Side-chain edits in an antibody Fv directed at sigma-70

The starting design is an antibody Fv modelled against the RNA polymerase subunit sigma-70 of a Solirubrobacterales bacterium, possibly a single domain of it. The structures are computed, so every binding effect is a prediction rather than a measurement.

Target: MRSTRRVRIVGHGGNLRIRASGDWESEPLEGLREACRIATALDKLTRESVGRARDAGHSWTQIGQALGVTKQAAWQRYSDED

Starting design: VH: EVQLVESGGGLVQPKGSLKLSCAASGFTFSNHKLNWVRQAPGKGLEWVARIGTKSRNYVTYYADSVKDRFTISRDDSQSMLYLQMNNLKTEDTAMYYCVRDRFDYWGQGTSVTVSS VL: DIQMTQSPASLSASVGETVTITCRASGNIDGDLAWFQQKQGKSPQLLVYNADNLLDGVPSRFSGSGSGTQYSLKINSLQPEDFGSYYCQHMLRFPRTFGGGTKLEIK

Here is the predicted structure of the unmutated complex.
Amino acid sequence: MRSTRRVRIVGHGGNLRIRASGDWESEPLEGLREACRIATALDKLTRESVGRARDAGHSWTQIGQALGVTKQAAWQRYSDED
Amino acid sequence: EVQLVESGGGLVQPKGSLKLSCAASGFTFSNHKLNWVRQAPGKGLEWVARIGTKSRNYVTYYADSVKDRFTISRDDSQSMLYLQMNNLKTEDTAMYYCVRDRFDYWGQGTSVTVSS
Amino acid sequence: DIQMTQSPASLSASVGETVTITCRASGNIDGDLAWFQQKQGKSPQLLVYNADNLLDGVPSRFSGSGSGTQYSLKINSLQPEDFGSYYCQHMLRFPRTFGGGTKLEIK
Repeated sequence: MRSTRRVRIVGHGGNLRIRASGDWESEPLEGLREACRIATALDKLTRESVGRARDAGHSWTQIGQALGVTKQAAWQRYSDED
Repeated sequence: EVQLVESGGGLVQPKGSLKLSCAASGFTFSNHKLNWVRQAPGKGLEWVARIGTKSRNYVTYYADSVKDRFTISRDDSQSMLYLQMNNLKTEDTAMYYCVRDRFDYWGQGTSVTVSS
Repeated sequence: DIQMTQSPASLSASVGETVTITCRASGNIDGDLAWFQQKQGKSPQLLVYNADNLLDGVPSRFSGSGSGTQYSLKINSLQPEDFGSYYCQHMLRFPRTFGGGTKLEIK
């Protein structure tokens, strides 16, 4: 018995939509390629959002809270967006 | 080695115009934000303007003292930063510095004198 | 806008002395503060970022501290090359304003 799982999320303006498809249980390399594509897209949107938050005057403490990490972790990962 | 070299300064009369240039080398210019900072003779530092990268749609920010008179721009293919200064005033007299990102690298400056 | 009030405006000290320069922000800047050194006739150079992180190559006799609205740069055992002007700057929001500067002169 095979199971198929599809996740559709698409970015549009301020909204995020990402499309994910494939049979991840029976075709794991296709699943890995799709997961990598999604993670890359999310990272790009996260970096853009951090940059916009900094331009709007939000502190690294506030950004860390939004990301669920410490201020130091947020700065270490995203300070080049500033 | 990161280098920022400003040029285009000089003597100009009030209400005149001048365009400053900054030639960058030693880094991937298109990945970095750029600023202009100025220093009047014998005075402190004043941030003037900033321009973002292409991925940030080249967003610009200006100090209130220069807004609507100065235009910051960049040419990523030539690794050049510019400052178009219009309607110049005597209080714009300063050394103008090209500055990278979070102010980690500074050029040597170009002098602008606005005098009757 | 966040204003930076730097003190003292000038300071005379001898080689070997320890000095402290202070900077006060008109609002909480969450440690998003830099210190710059400018020697006579030269462009400024970054010394400290995030209030207390020394840039690589800056001598350990320099130290930054502070939080919220109050910040300090301390220079232990002054050397001849340390004389010049010092500026703080916040980087929280635009405009990213500088303090008025401190001129450090040899006594």

Numbering runs sequentially along each chain; binder residues are marked VH or VL, and unmarked residues are the target's. VH Lys33, VH Arg50, VH Arg102 and VL Arg96 gather around the acidic end of the target, Asp80 to Asp82. On a nearby helix, Asp55 pairs with VH Arg56 and Arg54 with VL Asp32. VL Asp30 reaches Ser59, Thr61 and Lys71, while VL Tyr49 and VL Asn50 rest against Trp75. Each mutant is built from, and compared with, the best design so far, called the baseline.

1. Three VL edits come together: aspartate 30 to histidine, leucine 92 to isoleucine and arginine 93 to aspartate. Predicted binding is far weaker. The mutant cannot be placed reliably, but VL Asp30, in CDR-L1, had hydrogen-bonded to Thr61 and formed a salt bridge with Lys71. Removing its charge is a plausible cost, although the two CDR-L3 edits may contribute.

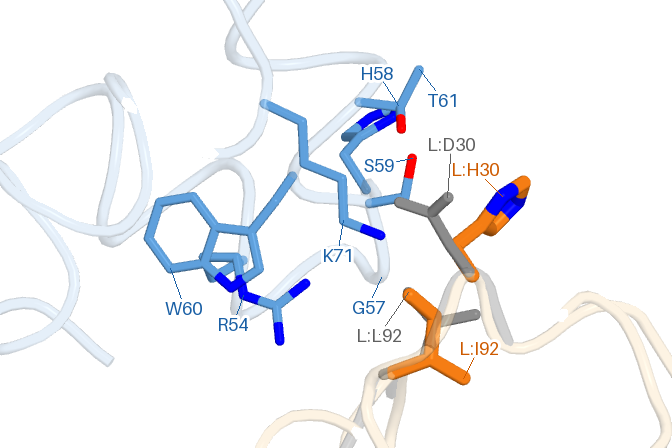
VL aspartate 30 to histidine and leucine 92 to isoleucine, laid onto the baseline pose near Ser59, Thr61 and Lys71, with old side chains gray, new ones orange and target residues blue. In every panel, a dashed line is a polar contact in that particular model; the text goes by what most predictions agree on, which may be fewer bonds.

2. VH arginine 102 to glutamate, in CDR-H3, is paired with VL aspartate 30 to proline. The pair is predicted to destabilize the complex severely, and no dependable pose emerges. Glutamate would put a negative charge where arginine paired with Asp82, and proline has neither the carboxylate nor the backbone NH of aspartate.

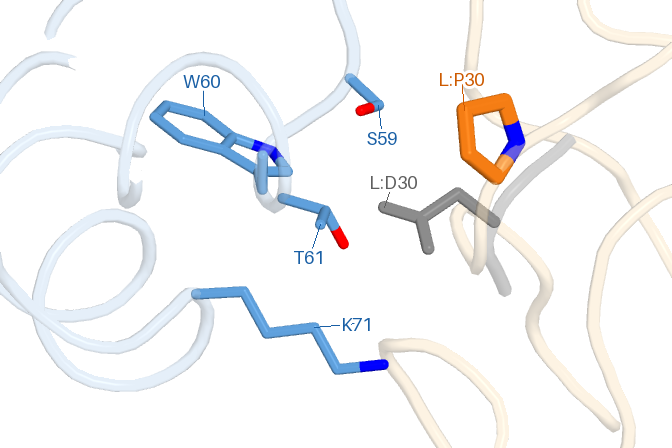
VL aspartate 30 to proline, with Ser59, Thr61 and Lys71.

3. With VH arginine 102 to isoleucine and VL aspartate 32 to glutamate, predicted affinity decreases. VL Glu32, in CDR-L1, keeps the salt bridge to Arg54 and also reaches Trp60. VH Ile102, however, gives up Asp82 and only grazes Trp75, a loss that may outweigh the gain.

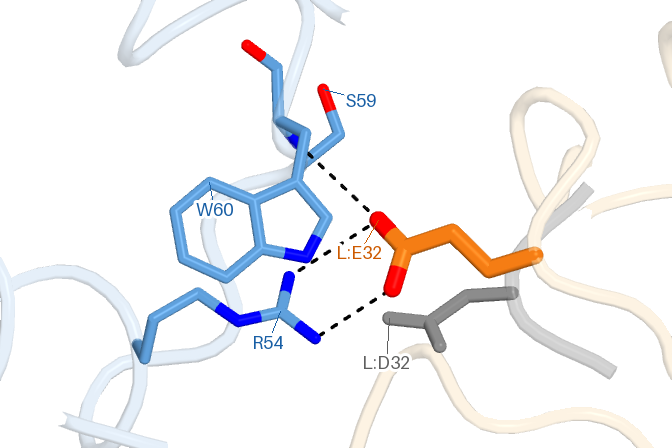
VL aspartate 32 to glutamate, with Arg54, Ser59 and Trp60.

4. Combining VH arginine 102 to glutamine with VL methionine 91 to arginine leaves predicted binding essentially unchanged. VH Gln102 replaces the Asp82 salt bridge with a hydrogen bond to that residue's backbone and removes a positive charge near Arg54, so a neutral polar group appears workable here. VL residue 91, in CDR-L3, still bonds to Arg54 through its main chain.

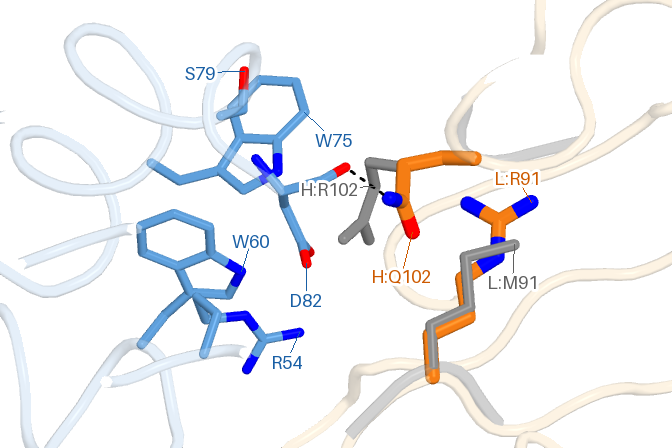
VH arginine 102 to glutamine and VL methionine 91 to arginine, with Arg54, Trp75 and Asp82.

5. VL tyrosine 49 to aspartate, in the framework, accompanies VL leucine 92 to isoleucine. The mutant comes out about level in the prediction, and the baseline stays. The new side chains still lie against Trp75 and Ser59, respectively. Since VL Ile92 is tolerated here, the other two edits become likelier causes of the loss in mutant 1.

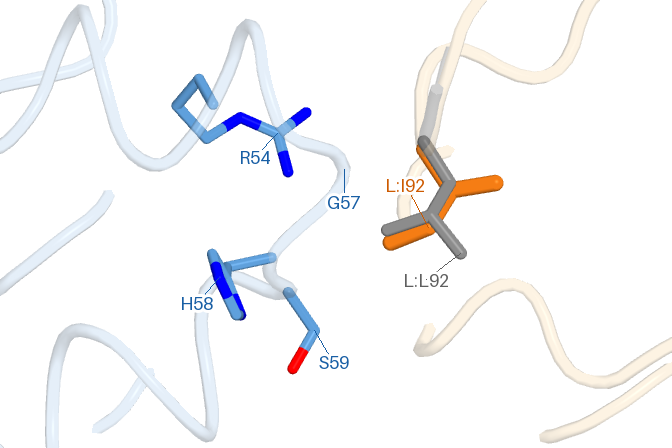
VL leucine 92 to isoleucine, with Arg54, Gly57 and Ser59.

6. For VH valine 59 to asparagine with VL leucine 92 to serine, predicted binding is reduced. VH Asn59, in CDR-H2, gains a hydrogen bond to Asp55, but the small VL Ser92 no longer packs against Ser59. The new polar contact may not repay the lost hydrophobic bulk.

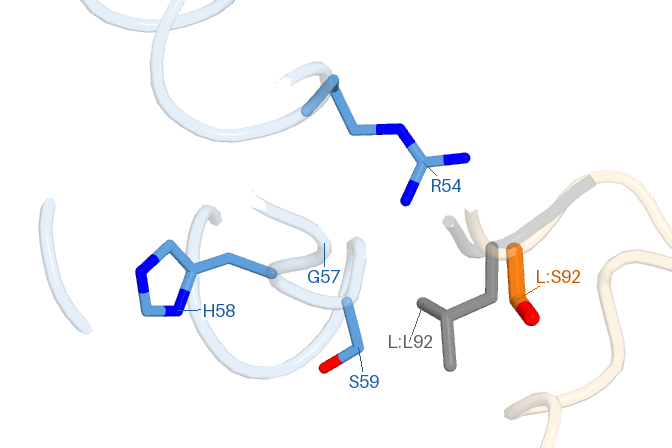
VL leucine 92 to serine, with Arg54, Gly57 and Ser59.

7. VH arginine 102 to valine together with VL aspartate 30 to glycine comes out behind in the prediction. VH Val102 packs against Trp75, Ser79 and Asp82 but cannot form a salt bridge, and VL Gly30 gives up the bonds to Thr61 and Lys71. VH Tyr61 also leaves Asp55. Added packing apparently fails to offset these polar losses.

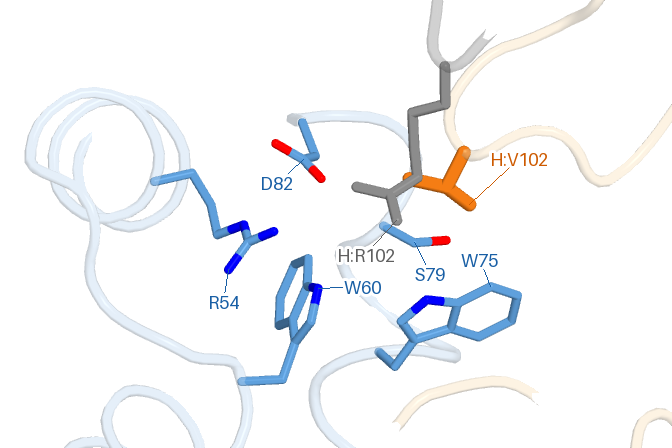
VH arginine 102 to valine, with Trp75, Ser79 and Asp82.

8. VL takes tyrosine 49 to phenylalanine, leucine 92 to glutamine and arginine 93 to phenylalanine. Predicted binding is weaker, and the pose is uncertain. Glutamine makes the packing partner of Ser59 polar, but VL Arg93 had only brushed Gly57 and phenylalanine keeps the ring that met Trp75. The contacts do not single out a cause.

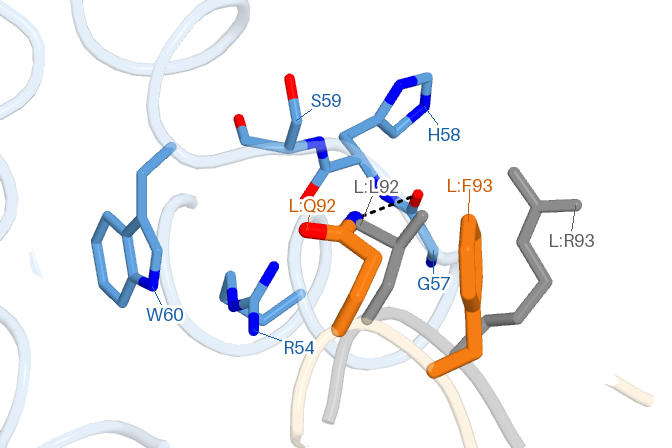
VL leucine 92 to glutamine and arginine 93 to phenylalanine, with Gly57, His58 and Ser59.

9. When VH arginine 50 to phenylalanine joins VL asparagine 50 to alanine, predicted affinity decreases sharply. No trustworthy pose is available. Phenylalanine cannot donate the hydrogen bond from CDR-H2 to the Asp82 backbone, and alanine offers Trp75 less surface from CDR-L2; either could matter.

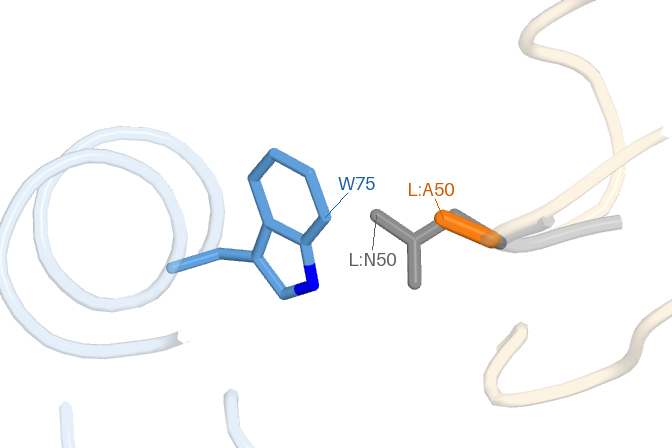
VL asparagine 50 to alanine, with Trp75.

10. The edits are VH aspartate 101 to serine and VL methionine 91 to alanine. Predicted binding is stronger, and both are carried into a new baseline. VH Asp101, in CDR-H3, had no steady contact, whereas serine hydrogen-bonds to the Asp80 backbone and packs against Asp80 and Asp82. Removing a carboxylate plausibly lets the loop approach this acidic stretch. VL Ala91 retains the main-chain bond to Arg54, and VH Lys33 pairs with Asp55 as VH Tyr61 lets go.

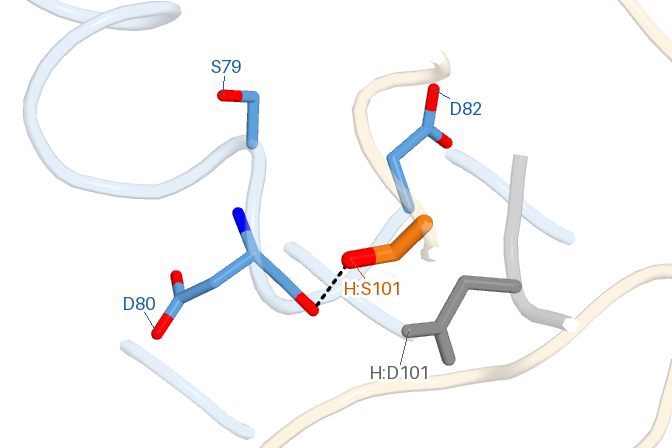
VH aspartate 101 to serine, with Ser79, Asp80 and Asp82.

11. The reversion VH serine 101 to aspartate comes with VL arginine 96 to tyrosine. Together they are predicted to destabilize the complex. The pose shifts, and neither new residue holds a steady contact. Lost are the serine's bond to Asp80 and the salt bridge and hydrogen bond from VL Arg96, in CDR-L3, to Asp82. Both edits make the binder more negative opposite an acidic patch, which may explain the result.

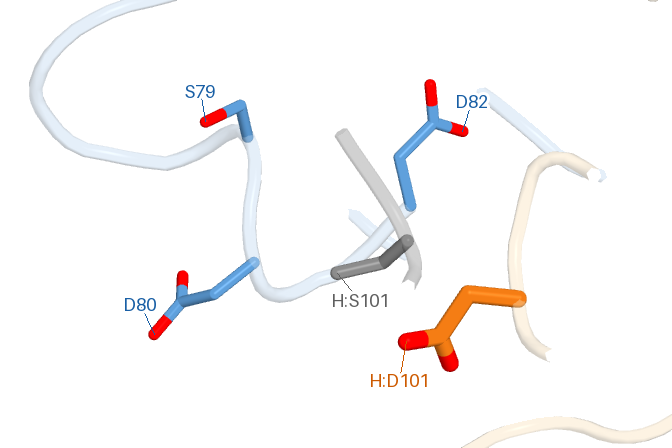
VH serine 101 to aspartate, with Ser79, Asp80 and Asp82.

12. This mutant carries VH arginine 56 to lysine, VL tyrosine 49 to methionine and VL arginine 96 to methionine. It falls far behind in the prediction, without a reliable pose. Lysine might preserve the CDR-H2 salt bridge to Asp55. The methionines, though, cannot reproduce the pairing of VL Arg96 with Asp82 or the hydrogen bond VL Tyr49 now makes to Gln72.

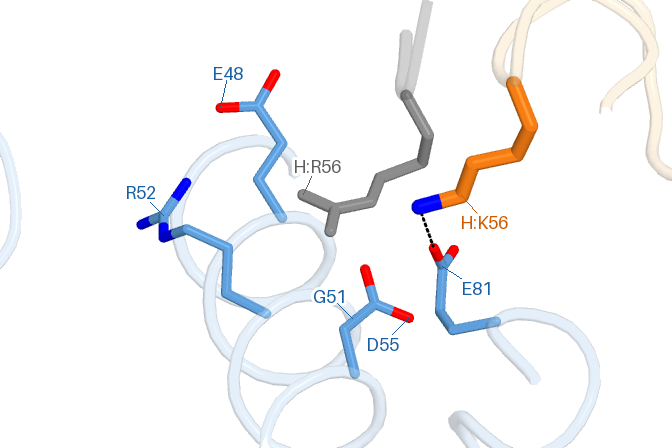
VH arginine 56 to lysine, with Arg52, Asp55 and Glu81.

13. With VH arginine 102 to glycine, VL asparagine 50 to leucine and VL arginine 96 to tyrosine, predicted binding is greatly reduced. In this baseline VH Arg102 lies on Trp75 and hydrogen-bonds to Gln76 and Ser79; glycine keeps only a faint touch. VL Leu50 still packs against Trp60, Lys71 and Trp75 but loses the hydrogen bonds to Lys71, and VL Tyr96 scarcely reaches Asp82. The losses probably add up.

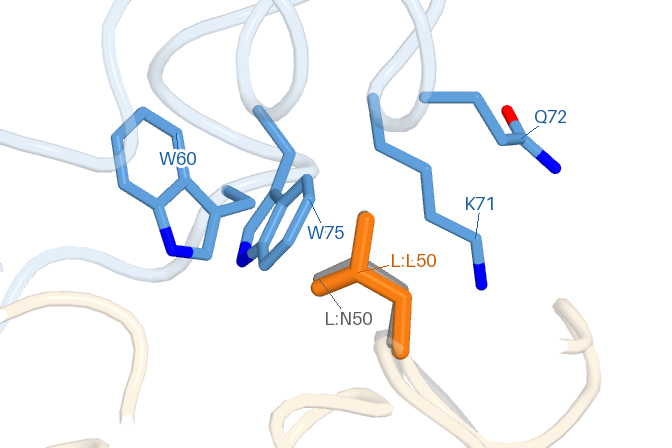
VL asparagine 50 to leucine, with Trp60, Lys71 and Trp75.

14. VH arginine 102 to asparagine is combined with VL aspartate 30 to serine and VL aspartate 32 to leucine. Predicted binding is much weaker, and the placement is unresolved. VL Asp30 had been hydrogen-bonding to Ser59, and VL Asp32 to the Trp60 backbone while pairing with Arg54. Leucine can do neither of the latter jobs, so CDR-L1 may account for much of the loss.

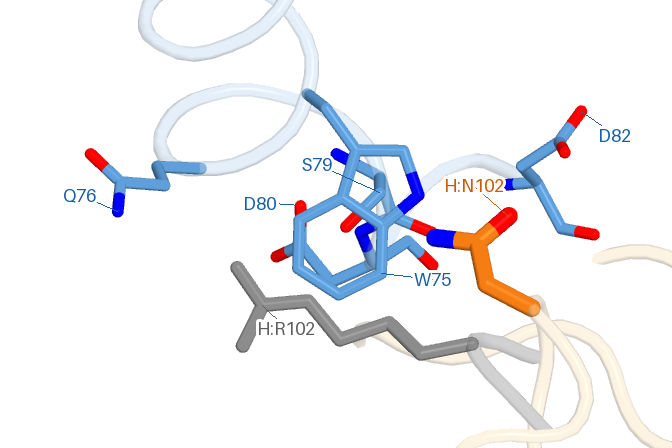
VH arginine 102 to asparagine, laid onto the baseline pose near Trp75, Ser79 and Asp80.

15. Under VL aspartate 30 to glutamate and VL leucine 92 to phenylalanine, predicted affinity decreases steeply. Glutamate keeps the charge yet loses the hydrogen bond to Ser59, and phenylalanine only skims Gly57 and Ser59, where leucine packed. Both side chains are larger, suggesting that this target loop requires a close fit.

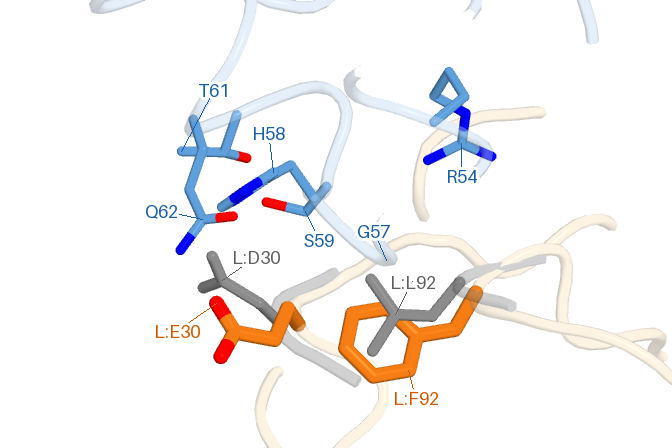
VL leucine 92 to phenylalanine and aspartate 30 to glutamate, with Gly57, Ser59 and Thr61.

16. VH arginine 102 to asparagine returns, with VH aspartate 104 to glycine and VL alanine 91 to serine. Predicted binding is improved, and all three enter the baseline. VH Asn102 keeps the packing on Trp75 and hydrogen-bonds to Ser79 and Asp80, while VL Ser91 adds a side-chain bond to Arg54. VH residue 104, in CDR-H3, has no steady contact before or after. Credit cannot be divided, but the result points to the CDR-L1 edits as the problem in mutant 14.

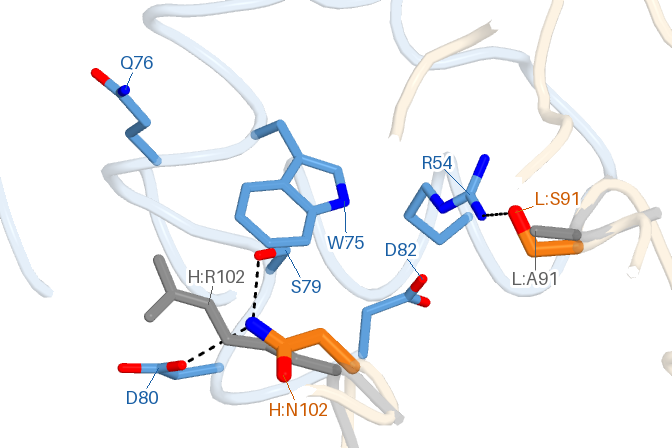
VH arginine 102 to asparagine and VL alanine 91 to serine, with Arg54, Trp75, Ser79 and Asp80.

17. VH histidine 32 to arginine, in CDR-H1, and VL asparagine 50 to methionine together give weaker predicted binding. VH Arg32 gains a salt bridge to Glu81. VL Met50, like the leucine earlier, keeps its packing but loses the hydrogen bonds to Lys71; those from VL Tyr49 to Gln72 and VL Arg96 to the Asp82 backbone also disappear. The added charge pair seems insufficient compensation.

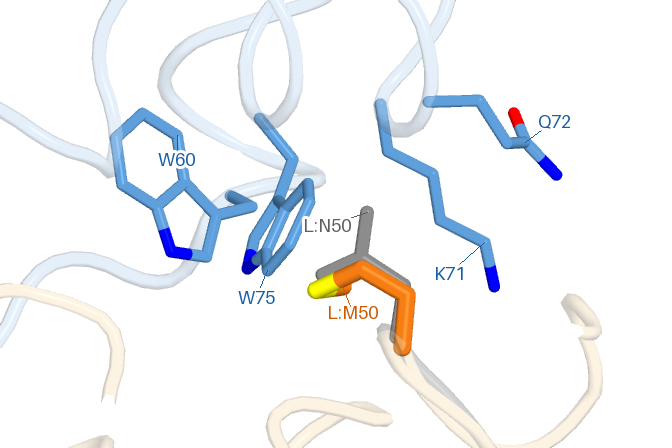
VL asparagine 50 to methionine, with Trp60, Lys71 and Trp75.

18. VH lysine 33 to serine, in CDR-H1, and VH threonine 53 to alanine, in CDR-H2, are made together. They are predicted to stabilize the complex, and both are kept. VH Ser33 retains the hydrogen bond to the Glu81 backbone and adds a main-chain bond to Asp80, while VH Ala53 comes lightly against Glu81. VH Arg50 and VH Ser55 gain bonds to Glu81, although VL Ser91 loses its side-chain bond to Arg54. Smaller side chains plausibly let the target's tail settle closer.

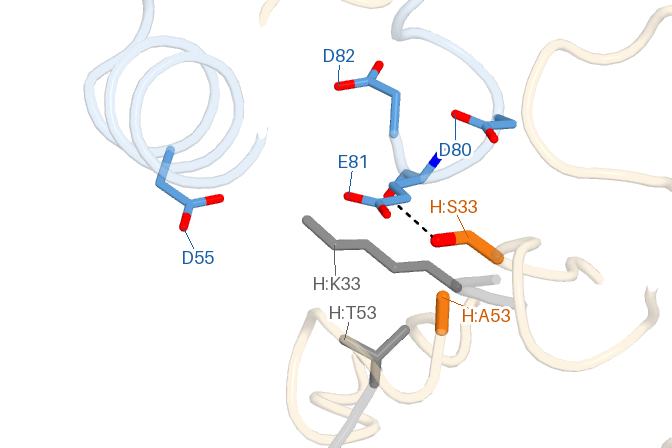
VH lysine 33 to serine and threonine 53 to alanine, with Asp80, Glu81 and Asp82.

Mutant 18 is the best design overall. It differs from the start by VH Ser33, Ala53, Ser101, Asn102 and Gly104 and VL Ser91. Its predicted binding is far stronger than the starting design's, and its interface is modelled with moderate confidence.

Final design: VH: EVQLVESGGGLVQPKGSLKLSCAASGFTFSNHSLNWVRQAPGKGLEWVARIGAKSRNYVTYYADSVKDRFTISRDDSQSMLYLQMNNLKTEDTAMYYCVRSNFGYWGQGTSVTVSS VL: DIQMTQSPASLSASVGETVTITCRASGNIDGDLAWFQQKQGKSPQLLVYNADNLLDGVPSRFSGSGSGTQYSLKINSLQPEDFGSYYCQHSLRFPRTFGGGTKLEIK

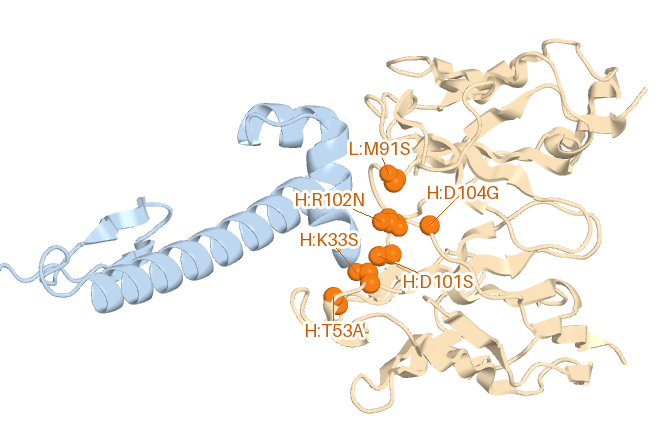
The whole final complex, with the target pale blue, the binder pale orange and side chains that differ from the start as orange spheres.

At the tail from Asp80 to Asp82, the predictions favor small, neutral hydrogen-bonding residues, serine at VH 33 and VH 101, with arginines retained at VH 50 and VL 96. Beside Trp75 and Ser79, VH 102 suits a polar side chain that can also pack, such as asparagine. The helical charges are met by VH Arg56 at Asp55 and VL Asp32 at Arg54, while VL 91 bonds through its backbone and can be small. The Ser59 loop appears to prefer aspartate at VL 30 and leucine or isoleucine at VL 92, and the patch around Lys71 and Trp75 asparagine at VL 50.

Because edits always came in groups, these preferences are inferences. The predictions argue against acidic residues at VH 101 or VH 102, replacing VL Asp30 or VL Arg96, and exchanging hydrogen-bonding side chains for purely hydrophobic ones at VL 32, VL 50, VH 50 or VH 102.